The target, a nucleotidyltransferase domain-containing protein from Lachnospiraceae: MTAQVSKIVENDFRKRLERVLYLIESYGIRYSEIGVFGSYARNDYVAASDIDLCIITDYRPGLKVSGSLREDAEELNVDIVWITPDSFQNSDSRFMTNIRKDYRRVA

The starting binder, a nanobody: EVQLVESGGGLVQAGESLRLSCAASGSLSRILSMGWYRQPPGKQREGVAAILSNDRTIYAESVKGRFAISKANAKNTVYLQMNSLRPEDTAVYYCKVVDQDGIYWGQGTQVTVSS

Modelled complex:
């Protein structure tokens, strides 16, 4: 492992995650759980990586609200995906299978 | 359309208190969240506190124990009680309301805390 990636980068990503979780809560989003997937969840990310985050919910808000949250999260280099609990548990799509494989719950 | 009007800002000395109010008018749908953000001089806007539709409250770590958020549903009004103010609390404070269909911001009210 490289020392730069393990410490400074790790602290930056942890702070981004904390900020985006606060952001999601401040929008009043109802959710079953929130998790990460992709390179951050696998712990194989680099400094330039985004955090891939999914919100598992049946209560997605309207397009203006979800779009605004997406834009705010993009300022933190966090990509948000909305997933229903049924899709998370039962979908056979390659996309969903890949998410479940890496998934790590953070809220 | 929806308008948010903040009031209660001003100049105070460190250790004093202020109470901010934000009244929402117009046609709001189901409110998800009401809250406060602030923008300190030369810094990015940051969240301060929010109160959710189920009355759960959230606070930024820097204000926990000093600030309290509350609401009056009949008046569509959110309040921020700010106690033990410090110079680093100096900022323009913005009210934010999220309903099912939109996001609304106030014009901002200045809070200045002198040492």

The site on the target comprised a helical stretch (Tyr22, Leu23, Glu25, Ser26, Tyr27), the loop after it (Gly28 to Tyr31), and a second loop (Arg60 to Gly62) leading into another helix (Lys64, Val65, Ser68). The nanobody's CDR1 and CDR2 lay along the first helix and loop, while CDR3 reached from Tyr27 to the second helix. Residues are numbered sequentially along each chain, rather than by an antibody scheme.

Every structure and effect described here was computed from a model of the interface, and none was measured.

The first variant was Leu52→Ser in the binder's CDR2, where leucine only grazed the target's Glu25 and Gly28. The change was predicted to be helpful, and it became the working design. Serine just brushed Gly28, and the binder's Ile103 lost its packing on target Ser68. These contacts don't explain the gain, though a small polar residue may suit an exposed position better.

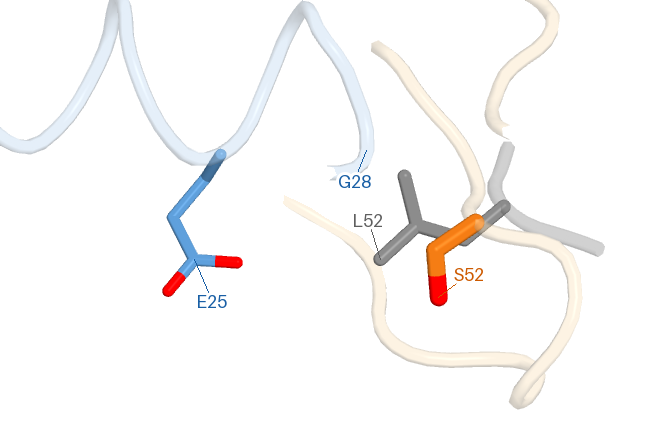
Leu52→Ser near Glu25 and Gly28, with the old side chain gray, the new one orange and target residues blue. Here and below, any dashes link polar atoms that lie close in one sampled model; only those that persist from model to model count as bonds in the text.

Gly102→Asp added a side chain in CDR3, where glycine had made faint contact with target Val65. The calculation strongly favored it, and it was carried forward. Asp102 rested against the target's Lys64 and formed a salt bridge with it, while the binder's Val98 came off Val65. Pairing with that positive charge probably drove the gain.

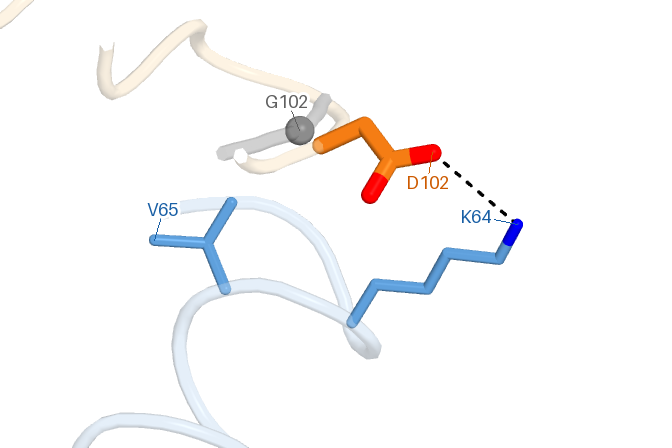
Gly102→Asp beside the target's Lys64 and Val65.

Val98→His replaced a CDR3 residue that packed against target Tyr27. This was predicted to be harmful and was dropped. Histidine kept that contact and added a hydrogen bond to the backbone of target Ser26, but the binder's Ser33 lost its packing on Tyr27. The larger, more polar ring may have fitted this spot less well.

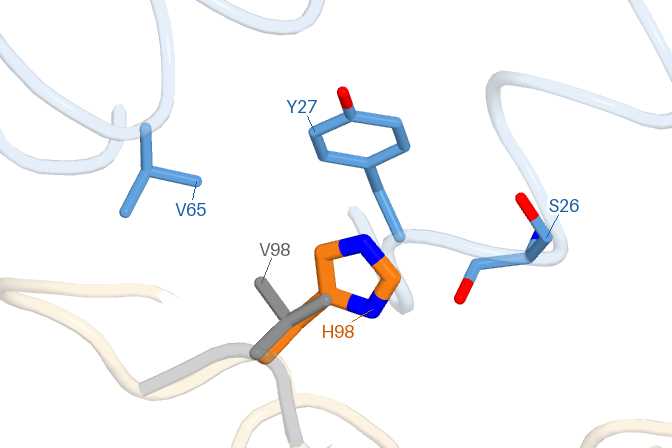
Val98→His with the target's Ser26, Tyr27 and Val65.

Next came Ser33→Ala/Ile58→Val. In CDR1, Ser33 had hydrogen-bonded to the backbone of target Ser26 and leaned on Tyr27; in CDR2, Ile58 had covered Tyr22, Glu25 and Ser26. The pair was predicted to be harmless but no improvement, so the working design stood. Both smaller residues kept their packing. Alanine gave up the hydrogen bond, which therefore seemed dispensable, at least in this combination.

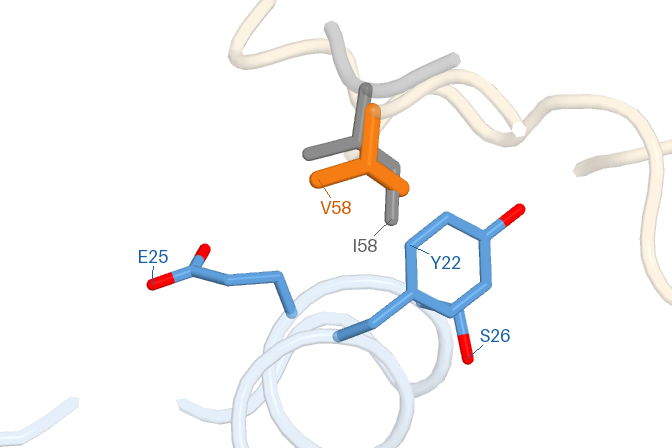
Ile58→Val with the target's Tyr22, Glu25 and Ser26.

Ser33→Asp put a charge on the same binder position, against target Ser26 and Tyr27. It was strongly disfavored by the calculation. No reliable pose emerged, so there were no new contacts to read. A carboxylate would plausibly be costly to bury here, especially facing a backbone carbonyl.

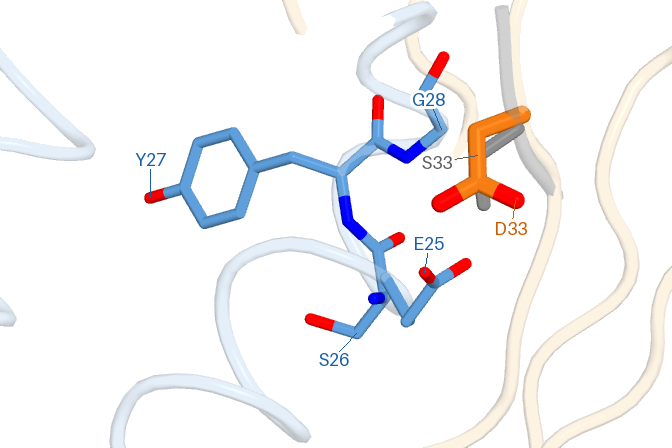
Ser33→Asp laid onto the earlier design's pose, with the target's Glu25 to Gly28.

Lys96→Ile altered a CDR3 residue that by then only skimmed target Tyr27. The change was predicted to be very harmful. Isoleucine found no consistent partner, and the interface shifted: the binder's Val48 gained a backbone hydrogen bond to Tyr22, Val98 regained Val65, and Ile58 left Ser26. These contacts hardly explain so large a loss; lysine may have supported the loop's shape.

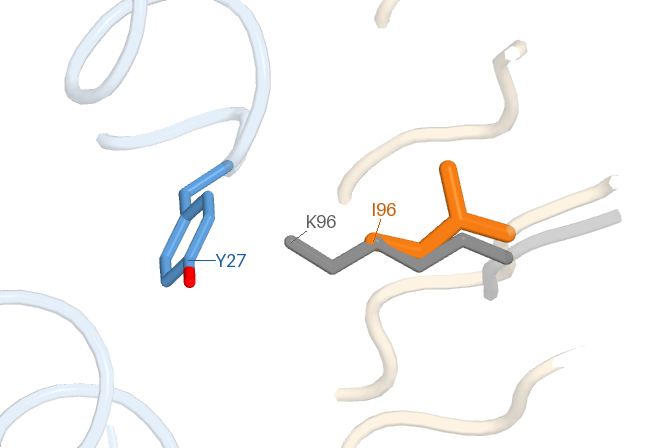
Lys96→Ile near the target's Tyr27.

With Val98→Pro, the binder residue lying against target Tyr27 changed again. The calculation disfavored the variant. Proline still packed on the tyrosine, while the binder's Val48 and Ala49 gained backbone hydrogen bonds to Tyr22 and Ile58 slipped off Ser26. Since histidine had also kept the Tyr27 contact and lost ground, valine's shape and backbone preferences probably mattered too.

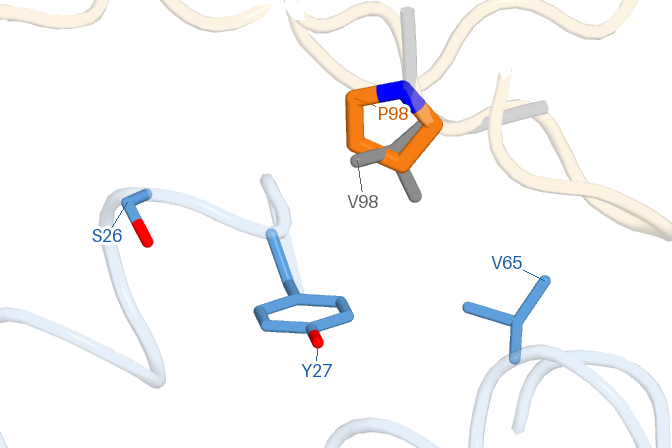
Val98→Pro with the target's Ser26, Tyr27 and Val65.

Gln100→Glu exchanged an amide for an acid in CDR3. Glutamine had hydrogen-bonded to the backbone of target Arg60, and its own backbone had bonded to Gly62. The predicted effect was severely harmful. Glutamate lost both bonds and merely brushed Val65. The binder gained hydrogen bonds to Ser26 and Tyr22 elsewhere, though its Ile58 left Ser26. Unlike glutamine, a charged glutamate cannot donate a side-chain hydrogen bond, which likely loosened the hold on this loop.

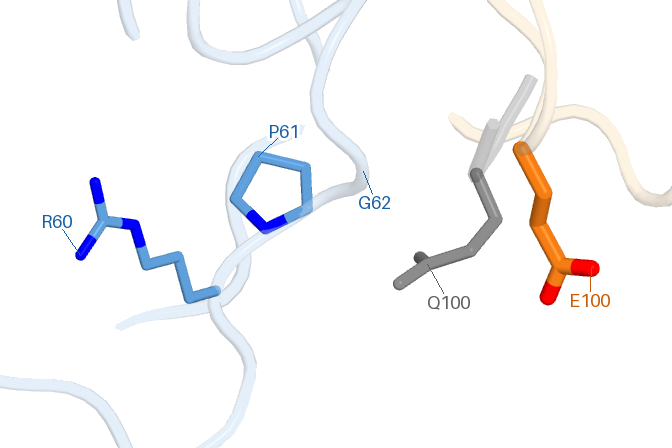
Gln100→Glu beside the target's Arg60, Pro61 and Gly62.

Ser52→Gly/Asp101→Glu changed two peripheral binder residues, the serine just reaching target Gly28 and the CDR3 aspartate just reaching Lys64 and Val65. The calculation was indifferent, and the pair was not kept. Glycine had no lasting contact, and glutamate added only a light touch on Gly62, so little seemed to have been gained or lost.

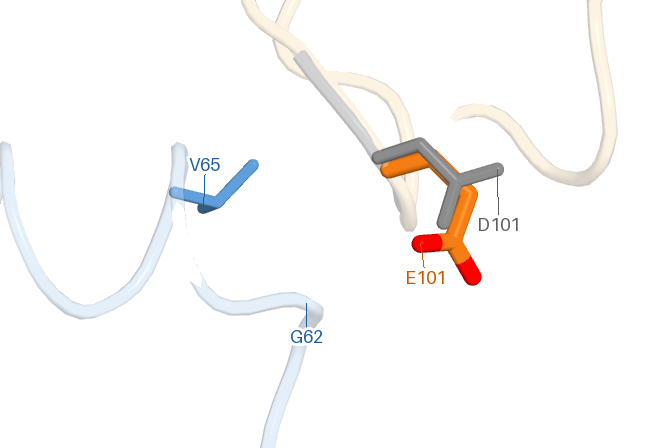
Asp101→Glu near the target's Gly62 and Val65.

Gln100→Asp placed a shorter acid at the binder position bonded to target Arg60 and Gly62. This was heavily disfavored. Aspartate lost both bonds and only skirted Gly62 and Val65, although the binder's Tyr37 gained a hydrogen bond to Ser26 and Val98 packed on Val65. As with glutamate, the missing amide was the likely trouble.

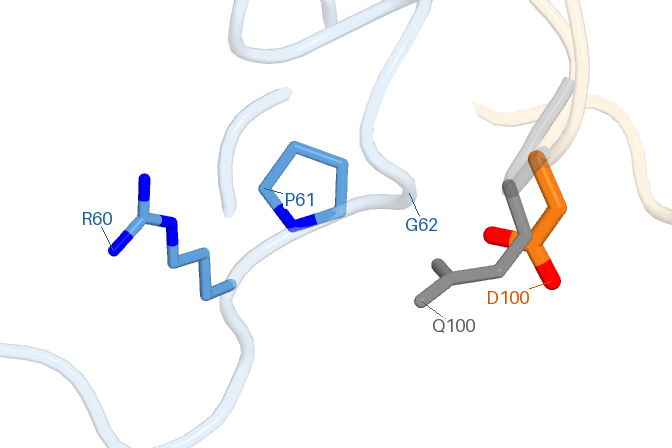
Gln100→Asp beside the target's Arg60, Pro61 and Gly62.

Ser33→Tyr brought an aromatic ring to where the binder's serine met target Ser26 and Tyr27. It was predicted to do great harm, and the model could not place the binder with confidence. There was probably too little room for a ring so close to the helix.

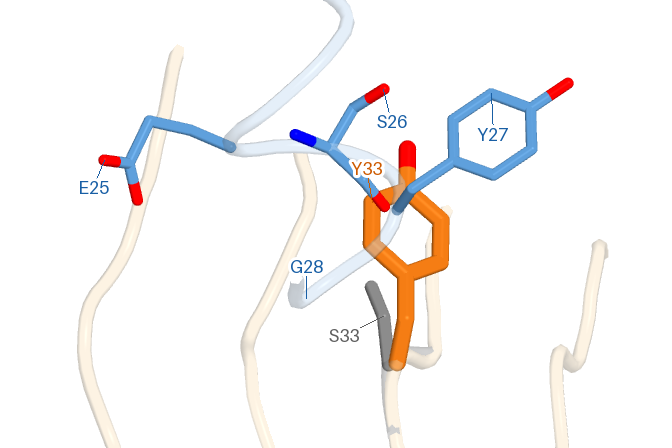
Ser33→Tyr laid onto the earlier design's pose, with the target's Glu25 to Gly28.

Asp99→Asn removed a charge from a CDR3 residue in marginal contact with target Val65. The change was predicted to be harmless, without earning a place in the working design. Asparagine touched Val65 just as lightly, and the neighboring Val98 packed against that residue. The charge apparently mattered little.

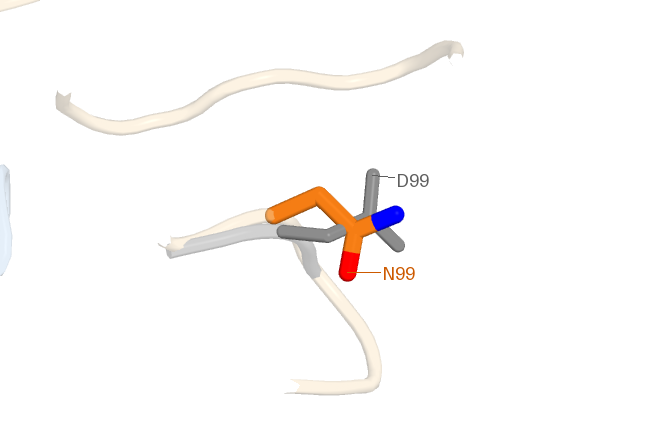
Asp99→Asn, with no target residue close enough to be drawn.

Tyr59→Pro affected a CDR2 residue that only grazed target Tyr22. The calculation neither favored nor disfavored it, and it was set aside. Proline kept the faint contact. The binder's Ile58 gained a backbone hydrogen bond to Tyr22 but left Ser26, and Ser33 left Tyr27, shifts that may have canceled out.

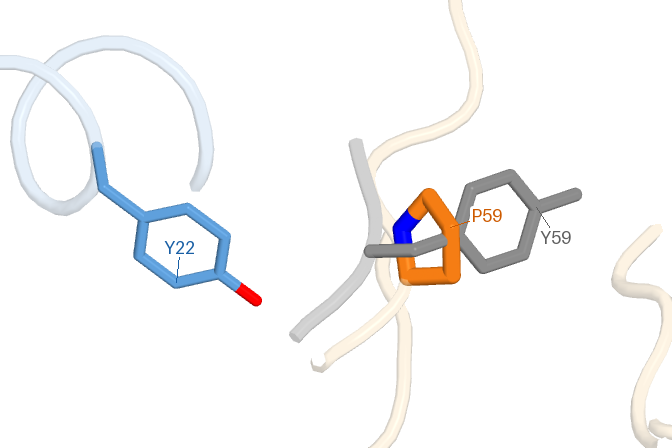
Tyr59→Pro near the target's Tyr22.

Asn54→Phe/Ile58→Val made two changes in CDR2. Asparagine had no regular partner, whereas isoleucine lay across target Tyr22, Glu25 and Ser26. The calculation favored the pair, and both changes entered the working design. Phe54 packed against the target's Ile29 and Arg30, Val58 kept isoleucine's contacts, and the binder's Arg56 settled against Glu25. An aromatic ring suits both a hydrophobic side chain and the long stem of an arginine, making it a plausible source of the gain, but neither change was tried alone.

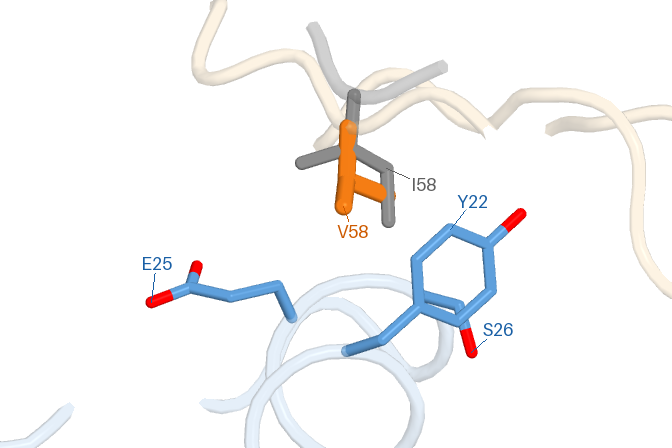
Ile58→Val, from the variant with Asn54→Phe, beside the target's Tyr22, Glu25 and Ser26.

Ser33→Phe/Phe54→Asp replaced the binder's serine bonded to target Ser26 and its ring lying on Ile29 and Arg30. The combination was predicted to be highly harmful and gave no trustworthy pose. Crowding at position 33 would echo the tyrosine result, but losing the ring at 54 could also have contributed.

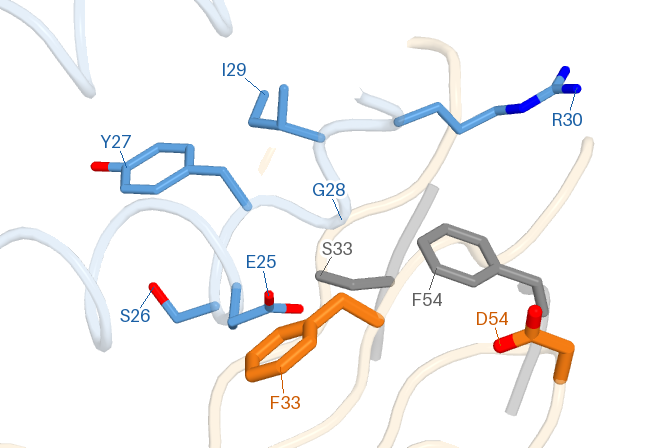
Ser33→Phe/Phe54→Asp with the target's Glu25 to Arg30.

Asp101→Glu was then tried by itself, at the binder position lightly touching target Lys64 and Val65. It was predicted to make no real difference and was not adopted. The longer acid again grazed Gly62 as well, with no firm new interaction, suggesting that either length would serve.

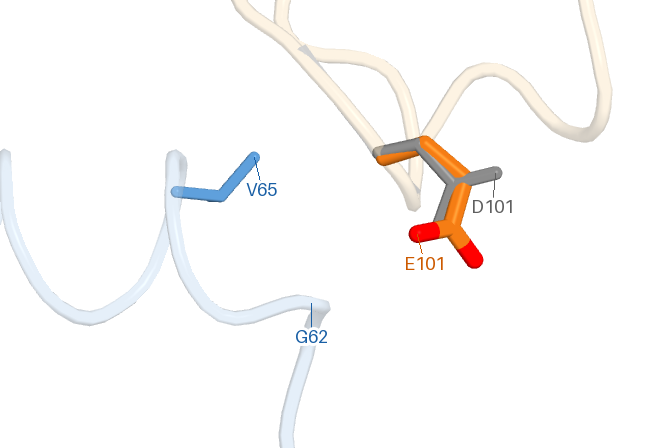
Asp101→Glu alone, near the target's Gly62 and Val65.

Ser33→Val swapped the binder's hydrogen bond to the backbone of target Ser26 for a branched hydrophobic group. The calculation weighed heavily against it. Valine packed on Tyr27 and Gly28, but the binder's Ala50 and Val58 lost Ser26, and Val98 moved from Tyr27 to Val65. Given that alanine had been tolerated in a pair, extra bulk prying the surfaces apart was a likelier cause than the lost bond.

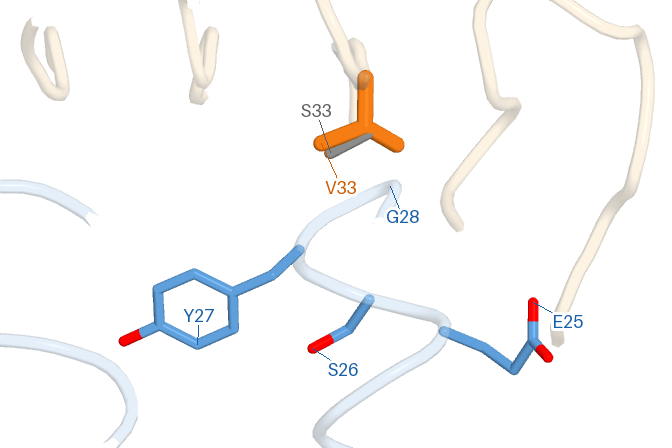
Ser33→Val with the target's Glu25 to Gly28.

Asp101→Gly removed the binder side chain that skimmed target Lys64 and Val65. This was predicted to be harmful. Glycine kept the same faint contacts, so they offer no explanation. Because glutamate had been tolerated, the cost may have come from losing a negative charge near Lys64 or from a floppier loop.

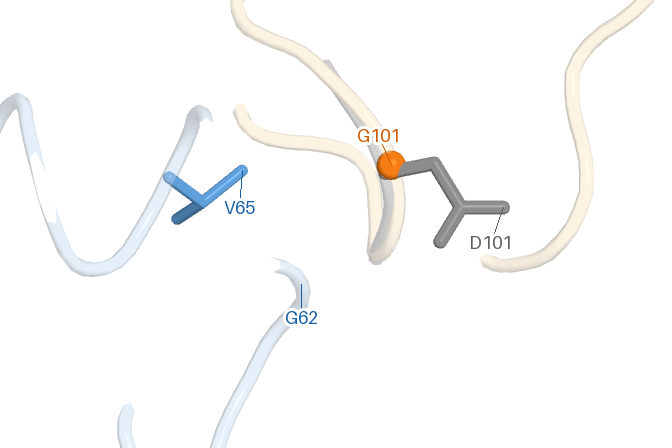
Asp101→Gly near the target's Gly62 and Val65.

Phe54→Asp/Gln100→Asp put acids in place of the binder's ring on target Ile29 and Arg30 and its amide bonded to Arg60. The variant was strongly disfavored. Asp54 found no stable contact, and Asp100 kept the backbone bond to Gly62 but lost Arg60. The binder's Arg56 traded its packing on Glu25 for a hydrogen bond to the Ile29 backbone, Val98 gained Val65, and the binder's own Arg30 came close to the like-charged target Arg30. Gln100→Asp had been very costly alone, so the share due to position 54 remained unclear.

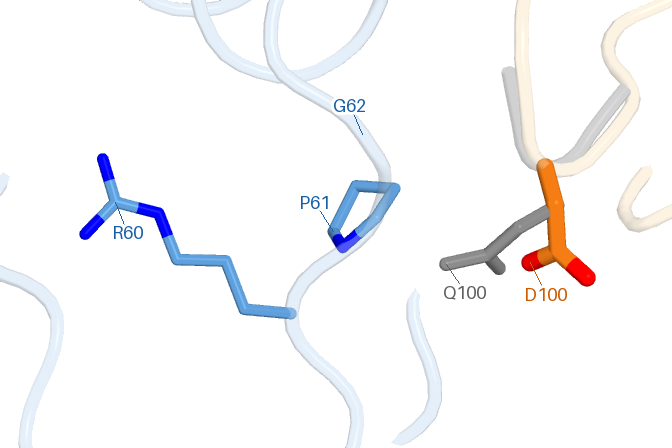
Gln100→Asp, from the variant with Phe54→Asp, beside the target's Arg60, Pro61 and Gly62.

The best design overall carried Leu52→Ser/Asn54→Phe/Ile58→Val/Gly102→Asp. The calculation favored it far above the start, and its predicted interface was confident.

Its sequence: EVQLVESGGGLVQAGESLRLSCAASGSLSRILSMGWYRQPPGKQREGVAAISSFDRTVYAESVKGRFAISKANAKNTVYLQMNSLRPEDTAVYYCKVVDQDDIYWGQGTQVTVSS

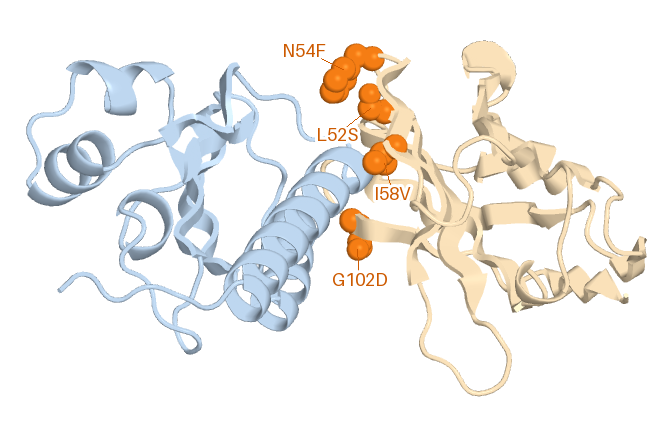
The final complex, with the target pale blue, the binder pale orange and side chains that differ from the start as orange spheres.

For this target, the predictions favor a close fit along the first helix. Binder position 33 should stay tiny, as serine or possibly alanine, against target Ser26. Valine at 98 suits Tyr27, and isoleucine or valine at 58 covers Tyr22, Glu25 and Ser26. Around them, the best design had binder Leu32 on Gly28, Ala50 on Ser26, Ile103 on Tyr27 and Val65, and Arg56 salt-bridged to Glu25 and hydrogen-bonded to Tyr31, though none of these was varied. A small residue at 52 is favored, as is phenylalanine at 54 over Ile29 and Arg30, at least alongside Val58.

In CDR3, the predictions favor glutamine at 100 to hold the target's Arg60 to Gly62 loop, aspartate at 102 to pair with Lys64, either acid at 101, and keeping Lys96. Binder positions 59 and 99 tolerated the changes tried. The things to avoid are bulk or negative charge at 33, histidine or proline at 98, an acid at 100, isoleucine at 96 and glycine at 101.